Researcher: The target is a DUF4325 domain-containing protein from Helicobacter.

Target sequence: MLNVAEIIGKNIGVTTEDGEKLHNKIKETYKEGQKIEVSFDKVMVISHFLNVAIGKLYFEFPETSWDSLDKDIVYRGLSEDDDSLLKKEVIETAKFQSKNPNKAEEIQRKVLRRK

Starting binder sequence: SLFSIYGSNLHIEADAPVDVEYISSSGLKVEVELEPEGDDWRIYADVSDLDGEKLAEVEVKLATNNSVYTHEENGVTVTVILVDGELAIKLKRN

Folding the sequences together gives this model.
């Protein structure tokens, strides 16, 4: 079992650096056909952290591996809202953008504006 | 880049004064101003719907390392987070 708070050393998943720590730990532990648990017990998360830690897997692994990533990585300890954020937004958006790389920058420019 | 995935939470670096507008995947707009104040940051966040109706307003001073502030107004929960110089804002319709 991978404990997120232990891996990132804090109870809040926000930063790119901490997302990378979790990402690397998942990737080095993951083996197709073998279930692993990732526990978010006592960890608040935002979408950016989840995009770096988990969404990025769907860019780095081929589409033929996506069903295994979905089935073999079990996420625990998330609130109902954060579980929905992960499954219905982070993963689905990562899959879409992995297949449509030119659209990613267009979408981000539409939703974020610096003045 | 491969890590520029949009979502329902704003995330930016808090290393200089900023003034940004973000539209969440949940259909809320947040206008954020970030100003240094000593060793801390002062954050202004105005939340509206896409028709321009104001739903919430937050002004808070937070330390840069591990700060969380939550505000609820007009059926919206606004959570302002500052961790190791990275600002995040979570928006939730209740």
């Amino acid at each position: 079992m991978l404990n997120v708070a232990e891996i990132i050393g804090k109870n809040i998943g926000v930063t790119t650096e901490d997302g990378e720590k979790l990402h690397n730990k998942i990737k080095e532990t993951y083996k197709e056909g073998q279930k692993i648990e990732v526990s978010f017990d006592k960890v608040m998360v935002i979408s950016h952290f989840l995009n770096v830690a988990i969404g990025k897997l769907y860019f780095e692994f081929p589409e033929t591996s996506w069903d295994s990533l979905d089935k073999d990585i079990v996420y625990r300890g998330l609130s109902e809202d954060d579980d929905s954020l992960l499954k219905k937004e982070v993963i689905e958006t990562a899959k879409f953008q992995s297949k449509n790389p030119n659209k990613a920058e267009e979408i981000q420019r539409k939703v974020l504006r610096r003045k | 880049s491969l890590f520029s995935i949009y979502g329902s939470n704003l995330h930016i670096e808090a290393d200089a004064p900023v003034d940004v507008e973000y539209i969440s995947s949940s259909g809320l707009k947040v206008e954020v101003e970030l100003e240094p104040e000593g060793d801390d940051w002062r954050i202004y966040a105005d939340v509206s719907d896409l028709d321009g109706e104001k739903l919430a307003e937050v002004e808070v001073k937070l330390a840069t390392n591990n700060s969380v502030y939550t505000h609820e107004e007009n059926g919206v929960t606004v959570t302002v987070i500052l961790v190791d110089g990275e600002l995040a804002i979570k928006l939730k319709r209740n």

Modeller: Every structure and outcome here comes from prediction, with no measurement behind it.

Researcher: What does Phe3Leu/Val20Gly do to the binder?

Modeller: The modelled interaction gets weaker. Binder Phe3, in the N-terminal loop, rests against target Lys56, and Val20, in strand 2, against target Arg114. Neither smaller residue holds a steady contact. Binder Asp19 and Glu21 also lose their backbone hydrogen bonds to the target's C-terminal strand, perhaps because flexible glycine loosens the pairing.

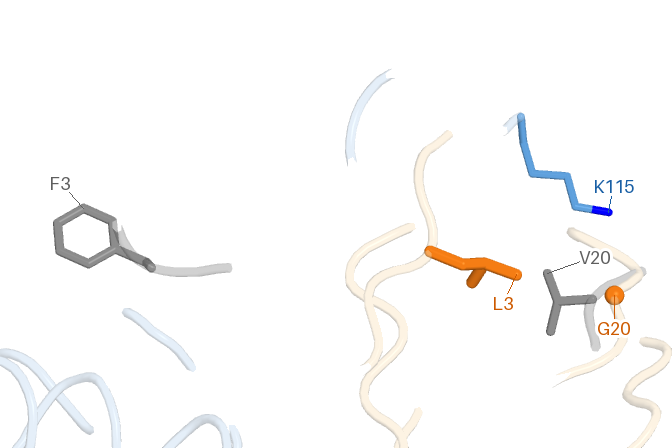
Phe3Leu/Val20Gly near target Lys115, with the old binder overlaid on the new pose, old side chains gray, new ones orange and target residues blue. Each close-up shows one of several predicted models, with close polar atoms joined by dashes; the description keeps to bonds found in a majority of the models.

Researcher: And Ile12Val/Asp84His?

Modeller: It is a poorer predicted binder than the parent sequence. Binder position 12, in strand 1, only grazes the target either way. Loop residue Asp84 forms a salt bridge with target Lys10, which histidine gives up. That loss may outweigh any relief from removing a negative charge near target Asp18.

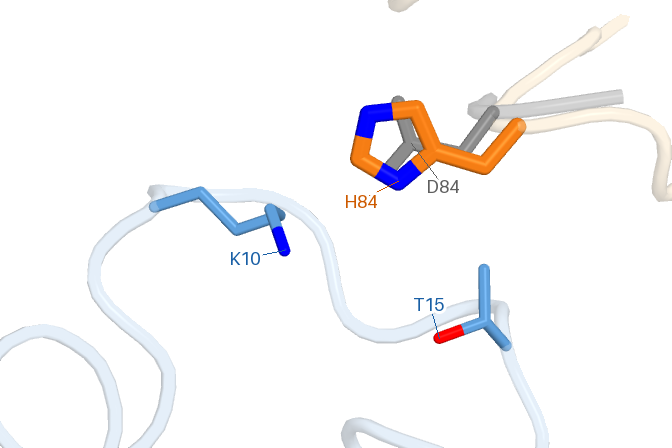
Asp84His with target Lys10 and Thr15.

Researcher: How does Gly7His/Asp19Glu fare?

Modeller: It comes out behind in the prediction. The binder shifts, position 19 lets go of target Lys115, and binder Asn9 and His11 slip off target Ile46. Loop residue Gly7 lies close to target Ser47 and Glu89, where histidine may not fit, though this mutant cannot separate the replacements.

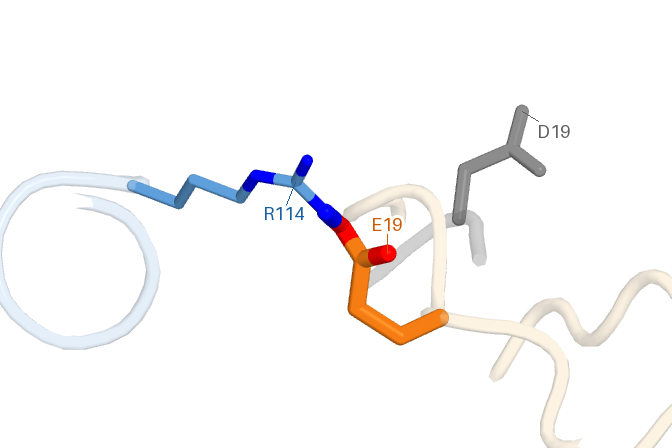
Asp19Glu near target Arg114, with the old binder overlaid on the new pose.

Researcher: What about Tyr6Glu/His11Lys?

Modeller: The predicted effect is strongly negative. Binder Tyr6 lies against target Thr93 and Ile107. Glutamate hydrogen-bonds to target Ser47 through its backbone, but abandons that packing and brings a like charge near target Glu89. In binder strand 1, His11 touches target Ile46 and His48, whereas lysine keeps only His48.

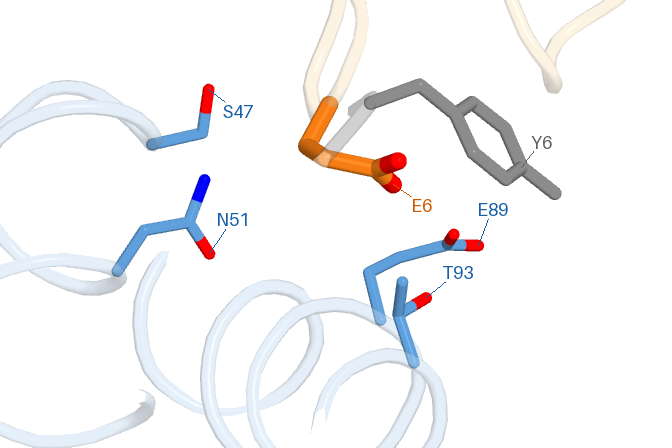
Tyr6Glu with target Ser47, Asn51, Glu89 and Thr93.

Researcher: What happens with Leu2Arg/Val83Leu?

Modeller: This pair is predicted to diminish binding sharply. Arginine loses binder Leu2's hydrophobic contact with target Phe59. Val83, in binder strand 7, nestles among target Lys10, Ile12, Val14 and Thr15, while leucine reaches only Ile12 and Thr15. The neighbouring salt bridge from binder Asp84 goes too, so compact valine may fit this loop better.

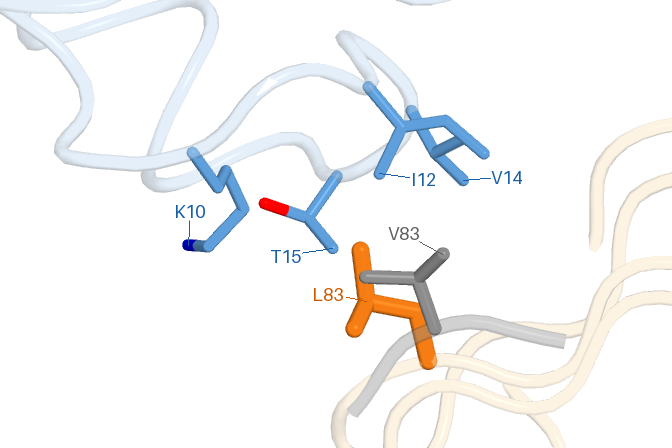
Val83Leu with target Lys10, Ile12, Val14 and Thr15.

Researcher: And Tyr6Leu/Tyr22Val?

Modeller: The modelled interaction weakens. Binder Leu6 no longer reaches target Thr93 and Ile107. In strand 2, Val22 only brushes target Val111 and Leu112, which the tyrosine covers. Both replacements are hydrophobic, so the likely shortfall is the reach and broad surface of a ring.

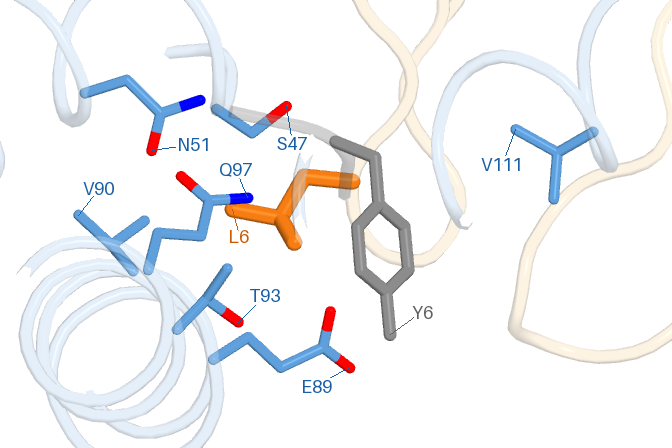
Tyr6Leu with nearby target residues, including Glu89, Thr93 and Val111.

Researcher: What does Lys90Phe/Lys92Arg give?

Modeller: A much poorer predicted binder, with no reliable placement on the target. In the parent sequence these strand 8 lysines form salt bridges, Lys90 with target Asp82 and Lys92 with target Asp81. Lys90 also hydrogen-bonds to the backbone of target Val45 and leans on Ile46. Arginine keeps its charge, but phenylalanine can supply neither polar interaction, making it the likelier cause.

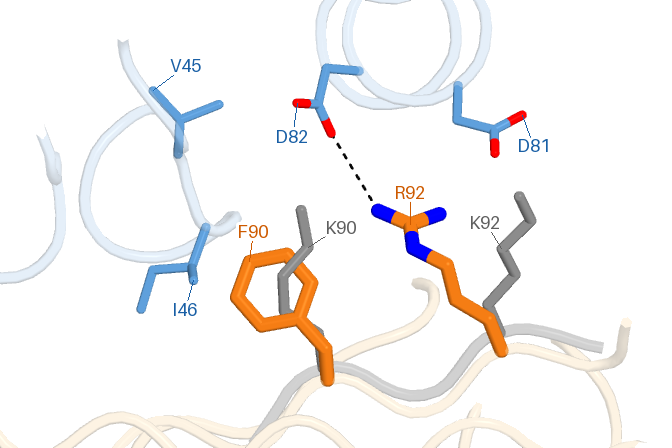
Lys90Phe/Lys92Arg with target Val45, Ile46, Asp81 and Asp82.

Researcher: How about Ile81Gln/Asp84Pro?

Modeller: It falls far behind in the prediction, and its docking is too uncertain to read new contacts from. Binder Ile81, in strand 7, normally meets target Ile12, a hydrophobic partner less suited to glutamine. Proline removes the charge that pairs with target Lys10 and may distort the binder's loop. Either could contribute.

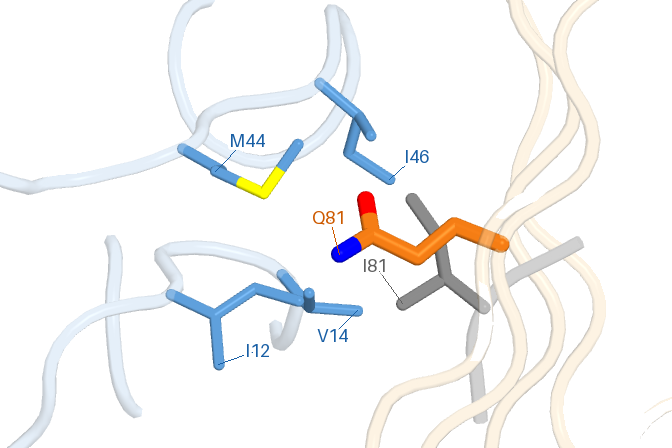
Ile81Gln with target Ile12, Val14, Met44 and Ile46.

Researcher: And the binder loop replacements Ser8His/Asn9Thr?

Modeller: Predicted binding drops steeply. Ser8 hydrogen-bonds to target Glu89, while histidine merely skims target Leu85, and binder Ser25 loses its bond to Glu89 as well. Asn9 hydrogen-bonds to both the backbone and side chain of target Ser47. Threonine keeps only the packing against target Ile46, possibly because its polar group cannot reach far enough.

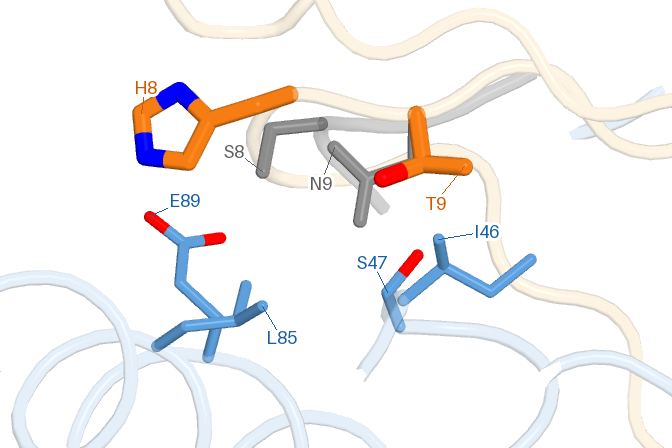
Ser8His/Asn9Thr with target Ile46, Ser47, Leu85 and Glu89.

Researcher: What comes of Ser4Tyr/Ile5Trp?

Modeller: The prediction is essentially unchanged, so the parent sequence stays. Neither original loop residue has a steady target contact. Trp5 settles against target Thr93 and Gln97, and Tyr4 grazes Gln97 and Gln108, while binder Val83 leaves target Lys10. The rings appear to be accommodated without a net benefit.

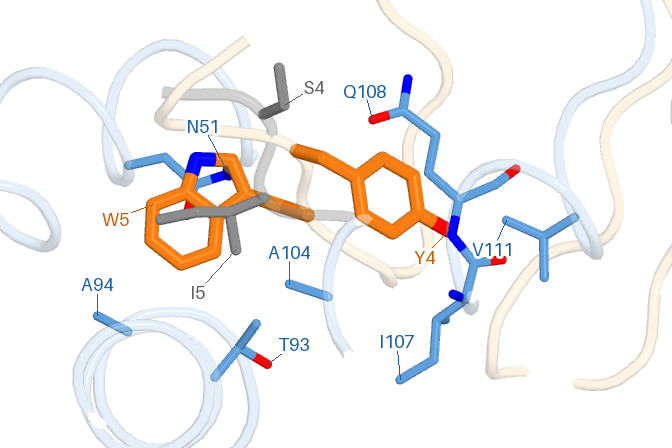
Ser4Tyr/Ile5Trp with nearby target residues, including Thr93, Ile107 and Gln108.

Researcher: What about His11Tyr/Val20Ile?

Modeller: The predicted effect is negative. Binder Tyr11 retains target Ile46 and His48, and Ile20 adds target Leu112 to its contact with Arg114, so the local packing does not explain it. Elsewhere, binder Glu86 loses its hydrogen bond to the backbone of target Thr16, and Val83 leaves target Lys10. The larger ring might disturb that neighbouring patch.

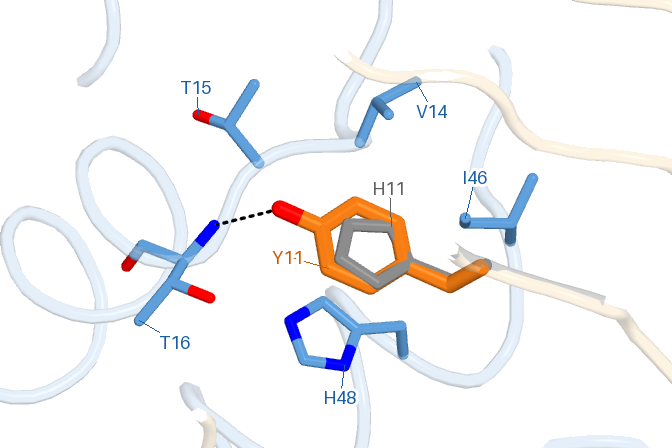
His11Tyr with target Val14, Thr15, Thr16, Ile46 and His48.

Researcher: And His11Ser/Val68Ile?

Modeller: The modelled interaction gets much weaker. Binder Ser11 touches target His48 but loses Ile46. In strand 6, Ile68 makes fuller contact with target Ile12 and Met44 than valine does, and binder Phe3 gains target Val52. These additions apparently cannot replace the histidine, although isoleucine's own effect is unknown.

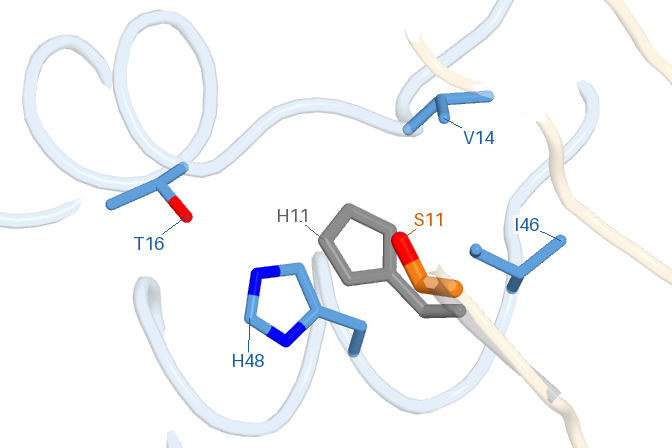
His11Ser with target Val14, Thr16, Ile46 and His48.

Researcher: How does Ser1Tyr/His11Ala compare?

Modeller: It trails the parent sequence badly in the prediction. Binder position 1 has no steady contact either way, which points to position 11. Alanine holds neither target Ile46 nor His48, and binder Val83 and Glu86 lose contacts around target Thr15 and Thr16. With lysine, tyrosine and serine also appearing in losing mutants, histidine's particular size and polarity seem to matter.

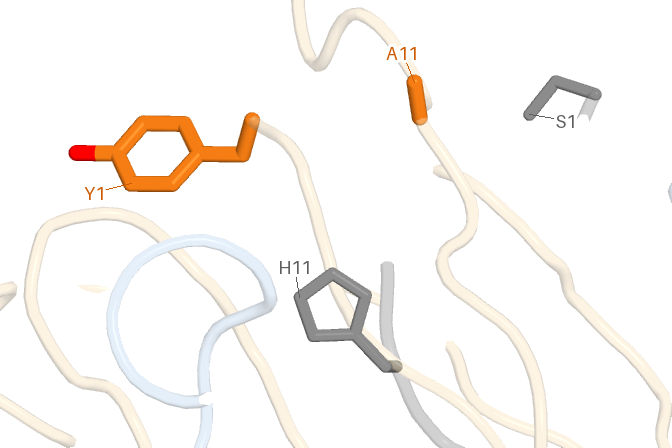
Ser1Tyr/His11Ala, with the old binder overlaid on the new pose and no target residue close enough to draw.

Researcher: What does Asn9Leu/Ile23Phe do?

Modeller: It is predicted to diminish binding greatly. Leucine's side chain cannot make binder Asn9's hydrogen bonds to target Ser47, and Phe23 loses the backbone pairing that Ile23, in strand 2, makes with target Val111. The binder shifts, pulling His11 and Val20 off their partners. Two separate anchors fail together, so neither can be singled out.

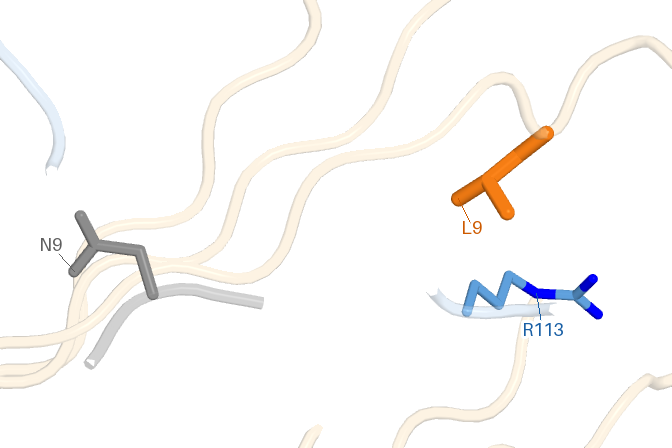
Asn9Leu near target Arg113, with the old binder overlaid on the new pose.

Researcher: And Ile23His/Ala88Phe?

Modeller: This is a far poorer predicted binder, and it docks differently. Binder position 23 again loses target Val111, suggesting that β-branched isoleucine supports the strand pairing better than a ring does. In strand 8, Phe88 still touches target Ile46 as alanine does, but its bulk may force the partners to rearrange.

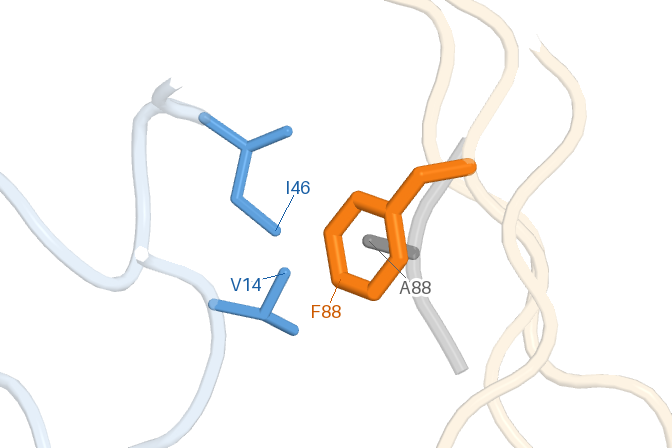
Ala88Phe with target Val14 and Ile46.

Researcher: What about Val20Tyr/Glu21Met?

Modeller: Modelled binding gets weaker. Binder Tyr20 contacts target Leu112 as well as Arg114. Met21 keeps the backbone hydrogen bond to target Arg113 and lies against Arg113 and Lys115, but glutamate's salt bridge to Arg113 is gone. On this basic strand, extra packing may be a poor exchange for complementary charge.

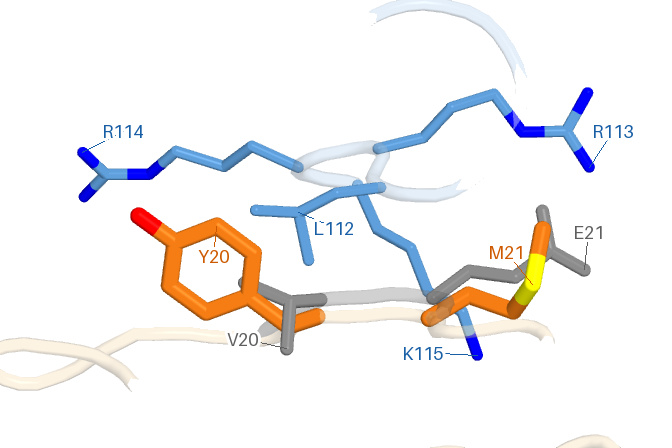
Val20Tyr/Glu21Met with target Leu112, Arg113, Arg114 and Lys115.

Researcher: How does Asn9Glu/Tyr44Glu turn out?

Modeller: It comes out ahead in the prediction and becomes the parent sequence. Binder Glu9 keeps the packing on target Ile46 and a hydrogen bond to the backbone of Ser47, and its own backbone now bonds to Ser47 too. That may seat the loop better, despite the like charge of target Asp82 nearby. Position 44, in strand 4, has no steady target contact before or after, though an indirect contribution remains possible.

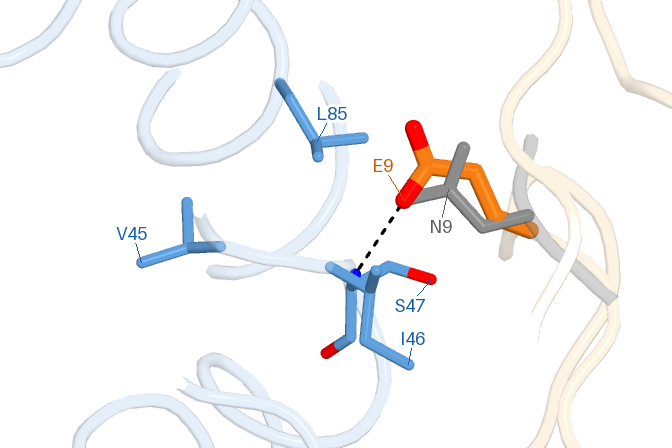
Asn9Glu with target Val45, Ile46, Ser47 and Leu85.

Researcher: And Val18Glu/Asp19Glu on that background?

Modeller: The pair is predicted to boost binding, and it is carried into the parent sequence. Binder Val18 hardly reaches target Arg114, whereas Glu18 forms a salt bridge with it. Glu19 preserves the backbone pairing with target Lys115 and adds a salt bridge, plausibly through its longer reach. Binder Glu9 is also no longer close to target Asp82. Since Asp19Glu is tolerated here, Gly7His looks the likelier problem in the earlier mutant, although the backgrounds differ.

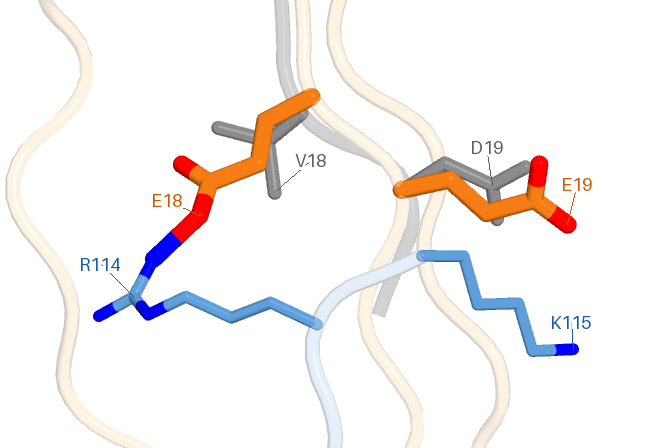
Val18Glu/Asp19Glu with target Arg114 and Lys115.

Researcher: What does Ile5Val/Tyr22Phe change?

Modeller: The predicted effect is about neutral, and the replacements are not kept. In the current parent sequence, Ile5 sits among target Asn51, Gly55, Phe59, Thr93 and Ala94. Valine gives these up, and binder Glu9 loses a hydrogen bond to target Ser47, but binder Tyr6 gains target Thr93 and Ser8 bonds to target Glu89, perhaps compensating. Binder Phe22 still covers target Val111 and Leu112, so the hydroxyl seems dispensable.

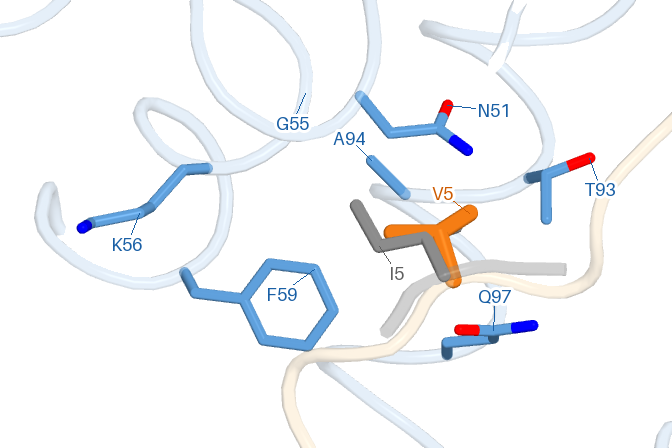
Ile5Val with nearby target residues, including Asn51, Gly55, Phe59, Thr93 and Ala94.

Researcher: Which design is best overall?

Modeller: The one carrying Asn9Glu/Val18Glu/Asp19Glu/Tyr44Glu. It is a far better predicted binder than the start, with a confidently modelled interface.

Final sequence: SLFSIYGSELHIEADAPEEVEYISSSGLKVEVELEPEGDDWRIEADVSDLDGEKLAEVEVKLATNNSVYTHEENGVTVTVILVDGELAIKLKRN

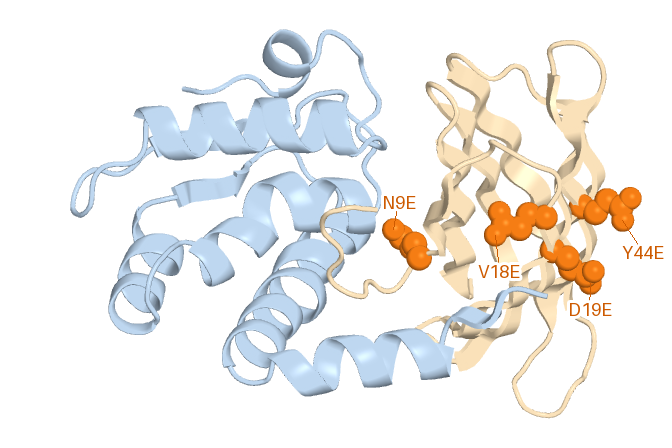
The final complex, with the target pale blue, the binder pale orange and side chains that differ from the start as orange spheres.

Researcher: So what does this target want from a binder?

Modeller: The predictions favor an acidic strand paired with the target's Val111 to Lys115. Binder glutamates at 18, 19 and 21 meet target Arg114, Lys115 and Arg113, with Glu31 also reaching Lys115. Valine at 20, an aromatic ring at 22 and isoleucine at 23 complete that edge.

Around target Ile46, Ser47 and His48, they favor a binder side chain at 9 that can hydrogen-bond to Ser47, with glutamate in the best design, plus histidine at 11 and small alanine at 88. Binder Lys90 and Lys92 match target Asp82 and Asp81, while Ile81, Val83 and Asp84 suit the target loop from Lys10 to Thr15. The binder's Phe3 and Tyr6 lay rings against the target's helices, and position 5 tolerates several hydrophobic sizes.

Most replacements come in pairs, so individual assignments remain inferences. The pattern argues against replacing binder His11, giving up salt bridges, putting glycine in the paired strand, or adding bulk at 7, 23 and 88. Extra hydrophobic contact brings no predicted gain in these mutants, while both advances come with glutamates that add hydrogen bonds or salt bridges.